A binder to this bacterial EthD domain-containing protein must solve a mixed chemical problem. The site places acidic and basic side chains beside nonpolar ones, so any partner has to cover hydrophobic surface while accommodating charges of both signs. The binder here is a nanobody, with residues numbered sequentially along the chain. All structures and binding outcomes below come from computation, not experiment.

Target sequence: MIKRVSFLRRKEGMDREAFLAHWTGPHAAIVRQLPGLRGLRFGRVQSWTPEEAAWDGVGEVWFDSIEAAHEAFATEPYLAMLIADRKLFIGEAQSCFVEEQTVVPPPDGR

Starting nanobody: QVQLVESGGGLVQAEGSLRLSCLVSGDVDDDYVLGWYRQAPGKQREFVARINNYDYPKYADSVRGRFTISKDNSKKTLYLQMGSLQPEDTAVYYCRLASGGGYWGQGTQVTVSS

Computed backbone of the complex, before any changes:
Amino acid sequence: MIKRVSFLRRKEGMDREAFLAHWTGPHAAIVRQLPGLRGLRFGRVQSWTPEEAAWDGVGEVWFDSIEAAHEAFATEPYLAMLIADRKLFIGEAQSCFVEEQTVVPPPDGR
Amino acid sequence: QVQLVESGGGLVQAEGSLRLSCLVSGDVDDDYVLGWYRQAPGKQREFVARINNYDYPKYADSVRGRFTISKDNSKKTLYLQMGSLQPEDTAVYYCRLASGGGYWGQGTQVTVSS
Repeated sequence: MIKRVSFLRRKEGMDREAFLAHWTGPHAAIVRQLPGLRGLRFGRVQSWTPEEAAWDGVGEVWFDSIEAAHEAFATEPYLAMLIADRKLFIGEAQSCFVEEQTVVPPPDGR
Repeated sequence: QVQLVESGGGLVQAEGSLRLSCLVSGDVDDDYVLGWYRQAPGKQREFVARINNYDYPKYADSVRGRFTISKDNSKKTLYLQMGSLQPEDTAVYYCRLASGGGYWGQGTQVTVSS
């Protein structure tokens, strides 16, 4: 299982609640259609240190493998749809792929 | 506002080598896929190779092991190193960028003589 982690900052001048609404609504609807998607989670950033480097959100998407992930993001029209939509609300983004190892399972159901 | 300009095509003998270049100009999104496609006369355009912003490549089975895709971010240039060329590789080779829309270059002719 491989996870793509994305750090997102809203467009300059954009209301934060408008950013979060678009991200979890219209944008999520596109992400849900990615081929090979196994999981999707949005984290609303509550605090950041140092403050000047703050991001607005952290997105997480899961795939079976690094190959599956790169195929999903290389598949048109999904890549074109995602890029076009992010231009509506994202000012900056940084992403990486991680292989997770669970040491302590997360809380039940949450 | 993105432009793609291919170069490096030409005439080469079978078993020869060529390197294609594609200069990418304009604003490109942080997430992208750059690739090479080719079209032989009377045939549909076909995938050759692609590489994404993580430098993760993929190749068509027909070119795997003979062609190498790479990029130089500082020069904004995509490359295709073609080795062990065969007459069946004769085609117009196109550069493509997938970044919020599909962009194509004008193509460069590769002709492999026997």

In the starting model, the binder's CDR1 loop faces the basic part of the site: D29 pairs with target R86, D31 pairs with R4 and R86, and V33 rests on A74 and L79. CDR2 meets the helical stretch bearing target E67, H70 and E71, and reaches F97 on a strand. From CDR3, R96 pairs with E76 in a target loop. Each design is compared with the reference, the best design so far, which is initially the starting nanobody.

## Design 1: Y56Q and G100I

For the Y56Q and G100I variant, binding probably deteriorates sharply. In the reference, Y56 of CDR2 lies against target E67 and H70 and hydrogen-bonds to E67, while G100 of CDR3 only grazes A80 and I83. Glutamine gives up the ring, and isoleucine adds branched bulk. No reliable pose emerges, so neither mutation can be singled out.

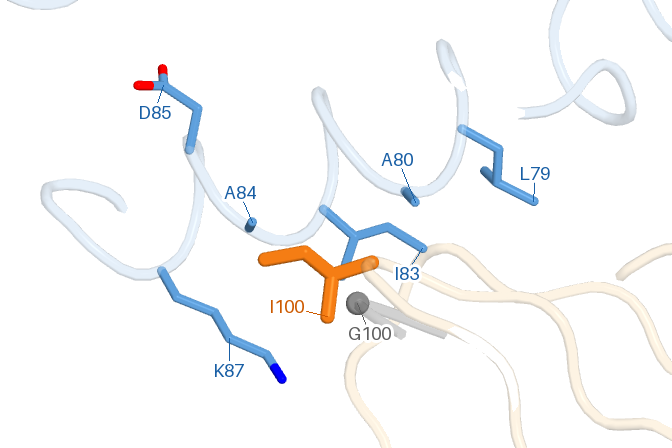
G100I overlaid on the reference pose near target A80, I83 and A84, with the old side chain gray, the new one orange and target residues blue. These views use one predicted model apiece and draw its polar contacts as dashes; the text goes by what most predictions agree on, which may be fewer bonds.

## Design 2: N52F and K58F

The predicted effect of N52F with K58F is strongly unfavorable. In CDR2, N52 hydrogen-bonds to target H70 and K58 forms a salt bridge with E71. Phenylalanine can supply neither interaction, which may explain why the variant cannot be placed with confidence.

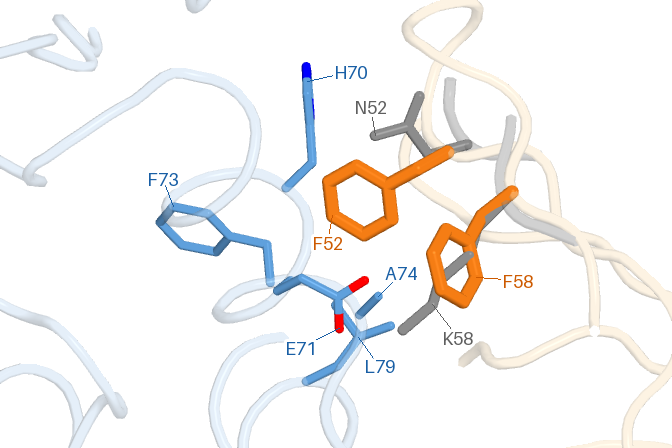
N52F and K58F overlaid on the reference pose near target H70, E71 and A74.

## Design 3: N52T and Y54M

Introducing N52T and Y54M lowers the predicted affinity. T52 keeps the hydrogen bond to target H70 and adds packing there, while M54 touches H70 and F97 as the tyrosine did. The contacts do not explain the decline, though a flexible methionine may cover this surface less well than a ring.

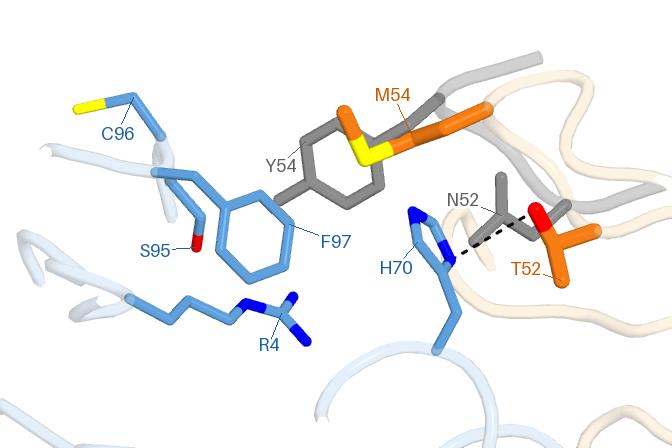
N52T and Y54M beside target H70 and F97.

## Design 4: D31E and S99G

With D31E and S99G, the modelled grip tightens greatly. E31, one methylene longer than aspartate, keeps the salt bridge to target R4 and now packs against R86 instead of pairing with it. In CDR3, S99 only brushed target I83, whereas G99 hydrogen-bonds to E76 through its backbone. Binder R96 loses its salt bridge to E76, and Y54 gains contact with target S95.

Glycine may let the loop settle closer, and glutamate may reach R4 more comfortably, but their shares cannot be separated. This design becomes the reference.

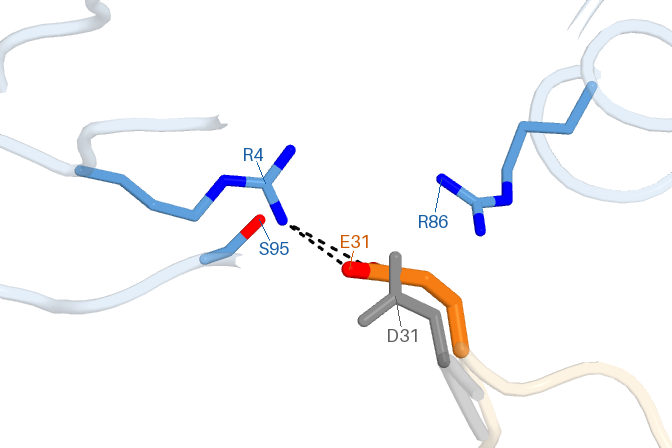
D31E beside target R4, R86 and S95.

## Design 5: N52K and Y56H

Carrying N52K and Y56H, the nanobody is probably a much weaker binder than the reference. Lysine replaces the compact hydrogen-bonding partner of target H70 with a long cation, and histidine offers E67 and H70 a smaller, more polar ring. Either could disturb CDR2, but there is no dependable pose to inspect.

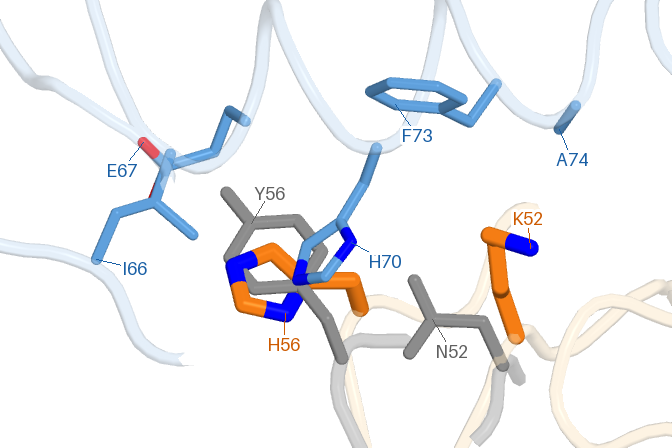
N52K and Y56H near target I66, E67 and H70.

## Design 6: D30V and Y54L

D30V with Y54L is predicted to reduce affinity greatly. D30 of CDR1 barely reached target R86, and valine makes no lasting contact. L54 retains target H70 but loses the strand residues S95 and F97, and binder R50 leaves A74. New links from binder E31 to R86 and from the G100 backbone to E76 evidently do not compensate. Lost strand coverage is a plausible cause, although removing a charge at position 30 may contribute.

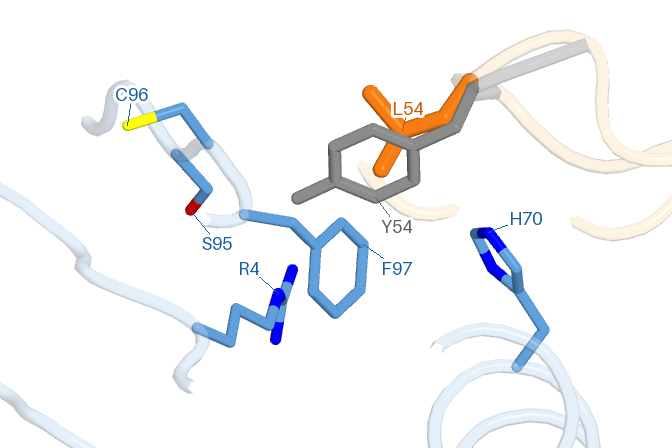
Y54L beside target H70, S95 and F97.

## Design 7: E31G and Y54V

For the E31G and Y54V variant, binding probably deteriorates. Glycine forfeits the salt bridge to target R4 and only skims L79, I83 and R86. Valine, far shorter than tyrosine, loses the strand and scarcely reaches H70. Binder D29 switches from target R86 to K87, and R50 leaves A74. Both mutations remove contacts, so either could be costly.

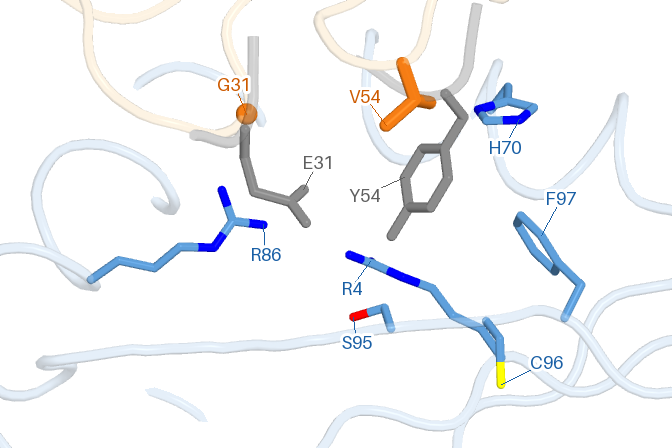
E31G and Y54V near target R4, H70, R86 and F97.

## Design 8: K58R and G99N

The computed effect of K58R with G99N is severely unfavorable, and no credible pose results. Arginine preserves the charge that pairs with target E71, though in a bulkier group. Asparagine adds a side chain where the binder's backbone approaches target E76. Crowding there is possible but unproven.

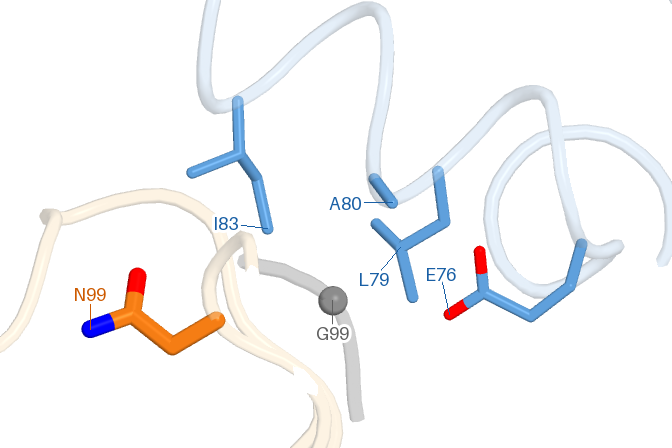
G99N overlaid on the reference pose near target E76, L79, A80 and I83.

## Design 9: E31Y and G99D

Introducing E31Y and G99D lowers the predicted affinity drastically. Tyrosine cannot replace the salt bridge to target R4, and aspartate puts a negative charge at the position that hydrogen-bonded to acidic E76. Both are plausible electrostatic penalties, though the pose is too uncertain to confirm them.

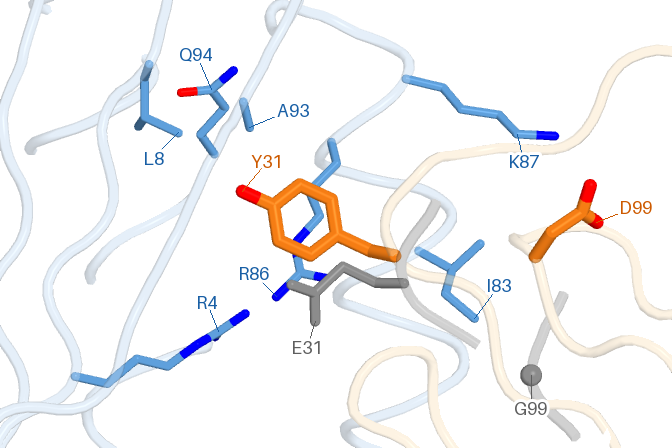
E31Y and G99D near target R4, I83, R86 and K87.

## Design 10: R50Y and G99R

With R50Y and G99R, the modelled grip loosens greatly, leaving no trustworthy pose. R50 of CDR2 pairs with target E71 and packs against A74, and tyrosine removes its charge. Arginine at position 99 could in principle complement target E76, but it is also very large for a place occupied by glycine.

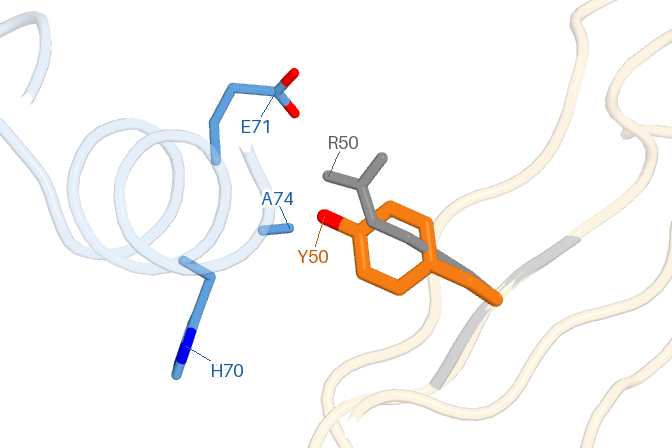
R50Y overlaid on the reference pose near target H70, E71 and A74.

## Design 11: N53Q and G99S

Carrying N53Q and G99S, the nanobody is probably a weaker binder than the reference. Position 53 in CDR2 has no persistent target contact before or after. Restoring serine at 99 loses the backbone hydrogen bond to target E76 and leaves only glancing contact with I83 and K87. Binder R96 regains its salt bridge to E76, and E31 picks up I83. Since position 53 stays off the interface, the result suggests that glycine matters at 99.

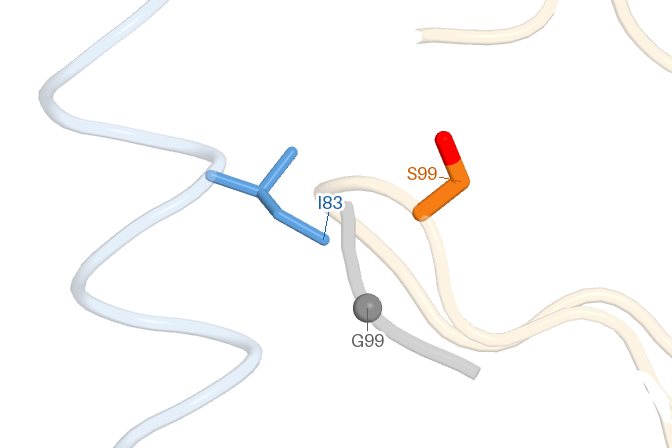
G99S near target I83, with the old binder overlaid on the new pose.

## Design 12: Y54R and G99Q

Y54R with G99Q is predicted to reduce affinity steeply, and the pose becomes uncertain. Arginine replaces the ring covering target H70, S95 and F97 and brings a positive charge near R4. Glutamine again fills the space left by binder G99. Either change could be responsible.

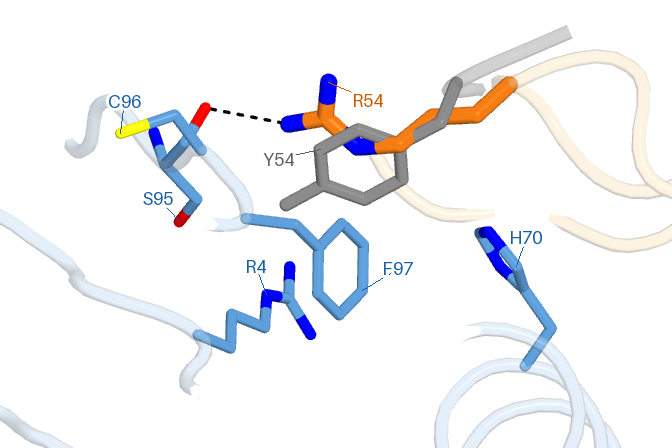
Y54R near target R4, H70, S95 and F97.

## Design 13: Y54V and Y56V

For the Y54V and Y56V variant, binding probably deteriorates badly. The two tyrosines both touch target H70 and together span E67 to F97. Valines are hydrophobic but much shorter, and the lack of a convincing pose suggests that this surface needs breadth as well.

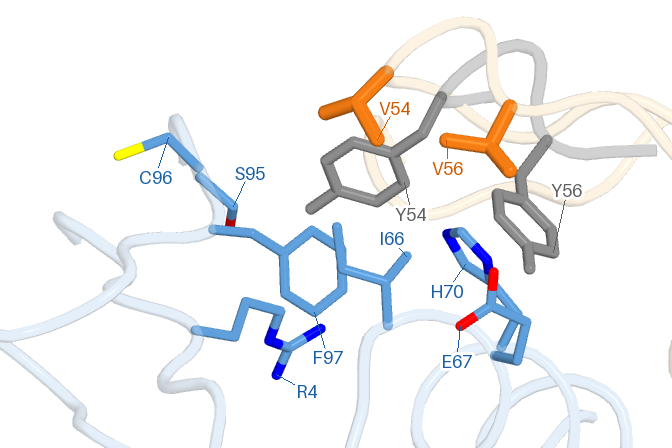
Y54V and Y56V near target E67, H70 and F97.

## Design 14: E31L and K58Y

The predicted effect of E31L with K58Y is unfavorable. L31 finds nonpolar contact with target F73 and L82 and still packs on R86, but gives up the R4 salt bridge. Y58 makes no stable contact, and binder R50 also releases target E71, leaving it without either partner. The new packing and a hydrogen bond from Y54 to target S95 apparently cannot repay the lost ion pairs.

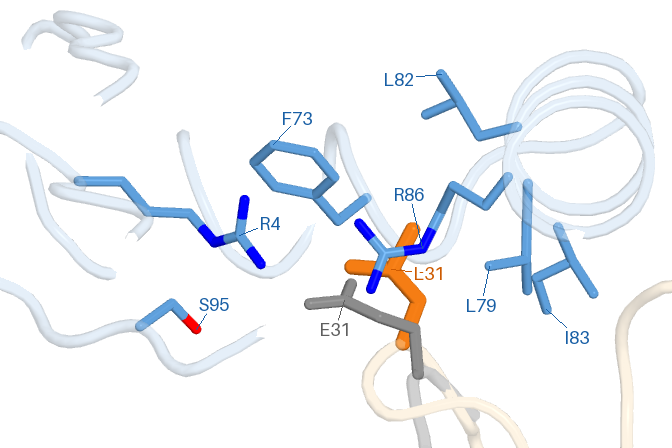
E31L among target R4, F73, L82 and R86.

## Design 15: A98R and G102S

Introducing A98R and G102S into CDR3 raises the predicted affinity. A98 only brushed target E76, L79 and I83. R98 forms a salt bridge with E76, hydrogen-bonds to the A74 backbone and packs against L79. Elsewhere, binder D29 trades target R86 for K87, E31 gains I83, and R50 leaves A74.

Arginine suits such a mixed patch because it has a nonpolar stem and a charged, hydrogen-bonding tip. It is the likelier source of the gain, since position 102 stays off the target, though it is not tested alone. Both mutations enter the reference.

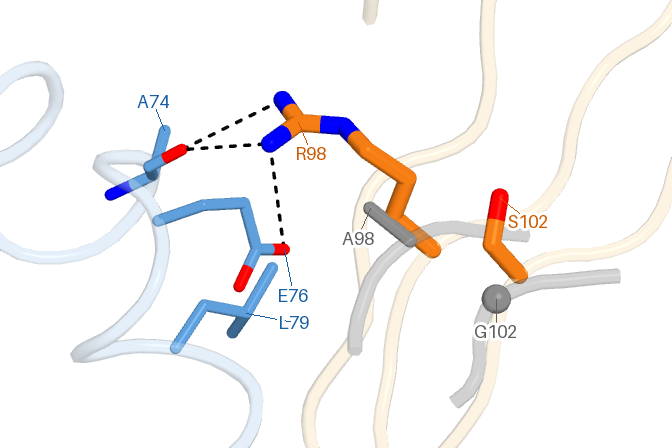
A98R and G102S, with target A74, E76 and L79.

## Design 16: Y54W and G100L

With Y54W and G100L, the modelled grip tightens. The larger ring of W54 retains target H70, S95 and F97 and adds C96. Where G100 only grazed the helix, L100 packs against target I83 and A84. Binder K58 also regains packing on E71. Both mutations plausibly bury more surface, so neither takes sole credit. This design becomes the reference.

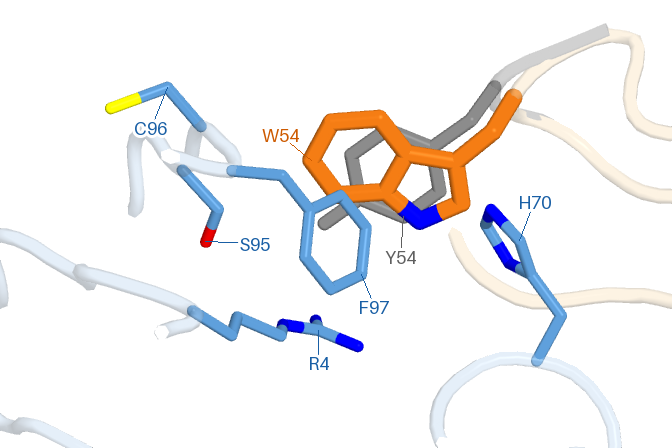
Y54W against target H70, S95, C96 and F97.

## Design 17: R98K and G99Q

Carrying R98K and G99Q, the nanobody is probably a far weaker binder than the reference. K98 keeps the hydrogen bond to the target's A74 backbone but loses the E76 salt bridge and L79 packing. G99 now only skims L79, A80 and I83, and glutamine adds just a light touch on E76, while binder L100 loses I83. Lysine may lack arginine's reach and geometry, or glutamine may displace the loop.

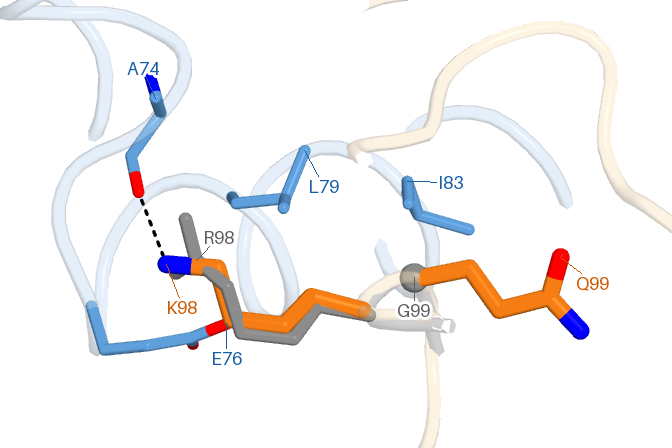
R98K and G99Q near target A74, E76, L79 and I83.

## Design 18: E31Q and Y56H

E31Q with Y56H is predicted to reduce affinity markedly, with no reliable pose. Glutamine keeps the shape of glutamate but lacks the charge that pairs with target R4. Histidine shrinks the ring that now covers target I66, E67 and H70. Because Y56H also appears in the weakened design 5, the lost charge cannot be blamed alone.

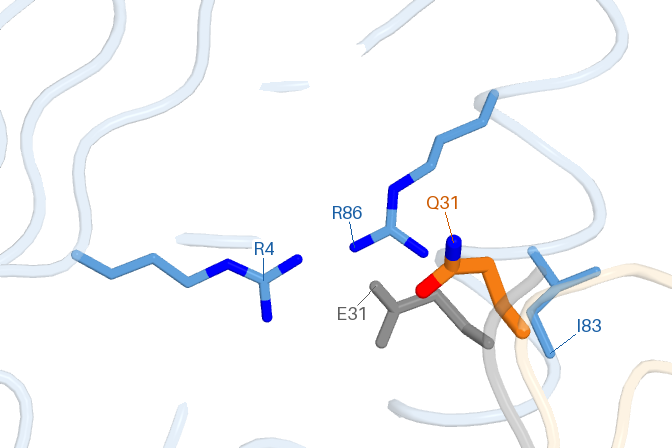
E31Q overlaid on the reference pose near target R4, I83 and R86.

## Design 19: D29N and Y56L

For the D29N and Y56L variant, binding probably deteriorates sharply. D29 packs on target I83 and pairs with K87, and asparagine neutralizes it. Leucine removes the flat ring lying over target I66, E67 and H70. As with every other replacement of Y56, no confident pose is found.

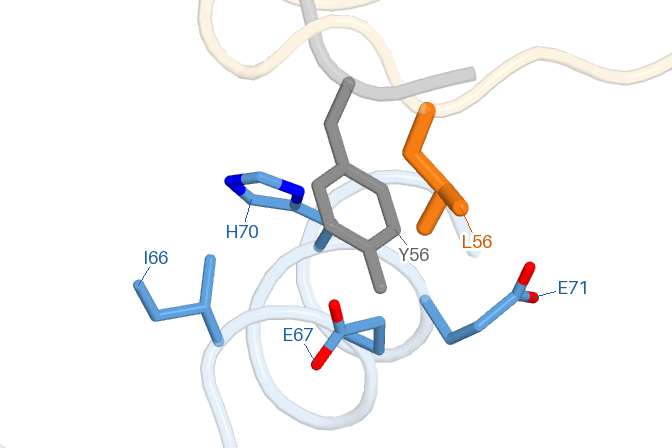
Y56L near target I66, E67, H70 and E71.

## What the site asks of a binder

The best design overall is design 16, which carries D31E, Y54W, A98R, S99G, G100L and G102S. It is predicted to bind far better than the starting nanobody, with a confidently modelled interface.

Final nanobody: QVQLVESGGGLVQAEGSLRLSCLVSGDVDDEYVLGWYRQAPGKQREFVARINNWDYPKYADSVRGRFTISKDNSKKTLYLQMGSLQPEDTAVYYCRLRGLGSYWGQGTQVTVSS

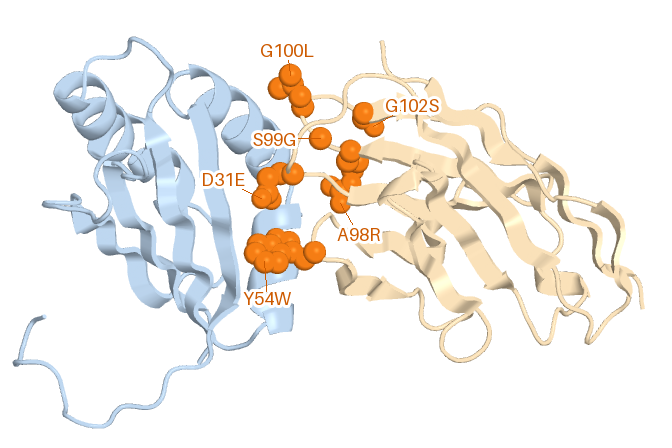
The final complex, with the target pale blue, the binder pale orange and the side chains that differ from the start as orange spheres.

The predictions favor matching each charged patch. Acidic binder residues D29 and E31 meet target K87 and R4, R50 and K58 meet E71, and R98 joins E76 to the neighboring A74 backbone and L79.

They also favor broad aromatic rings in CDR2, with W54 spanning target H70 and the S95 to F97 strand, and Y56 covering I66, E67 and H70. Between them sits the binder's small, polar N52, hydrogen-bonded to H70. Binder V33 and L100 provide nonpolar cover for target A74 and L79, and for I83 and A84, respectively. Position 99 appears best left as glycine.

The changes to avoid, by these predictions, are smaller or nonaromatic residues at binder positions 54 and 56, bulk at 52, any side chain at 99, and loss of the paired charges. Because every design changes two residues at once, these preferences are inferences, firmest where several different replacements agree.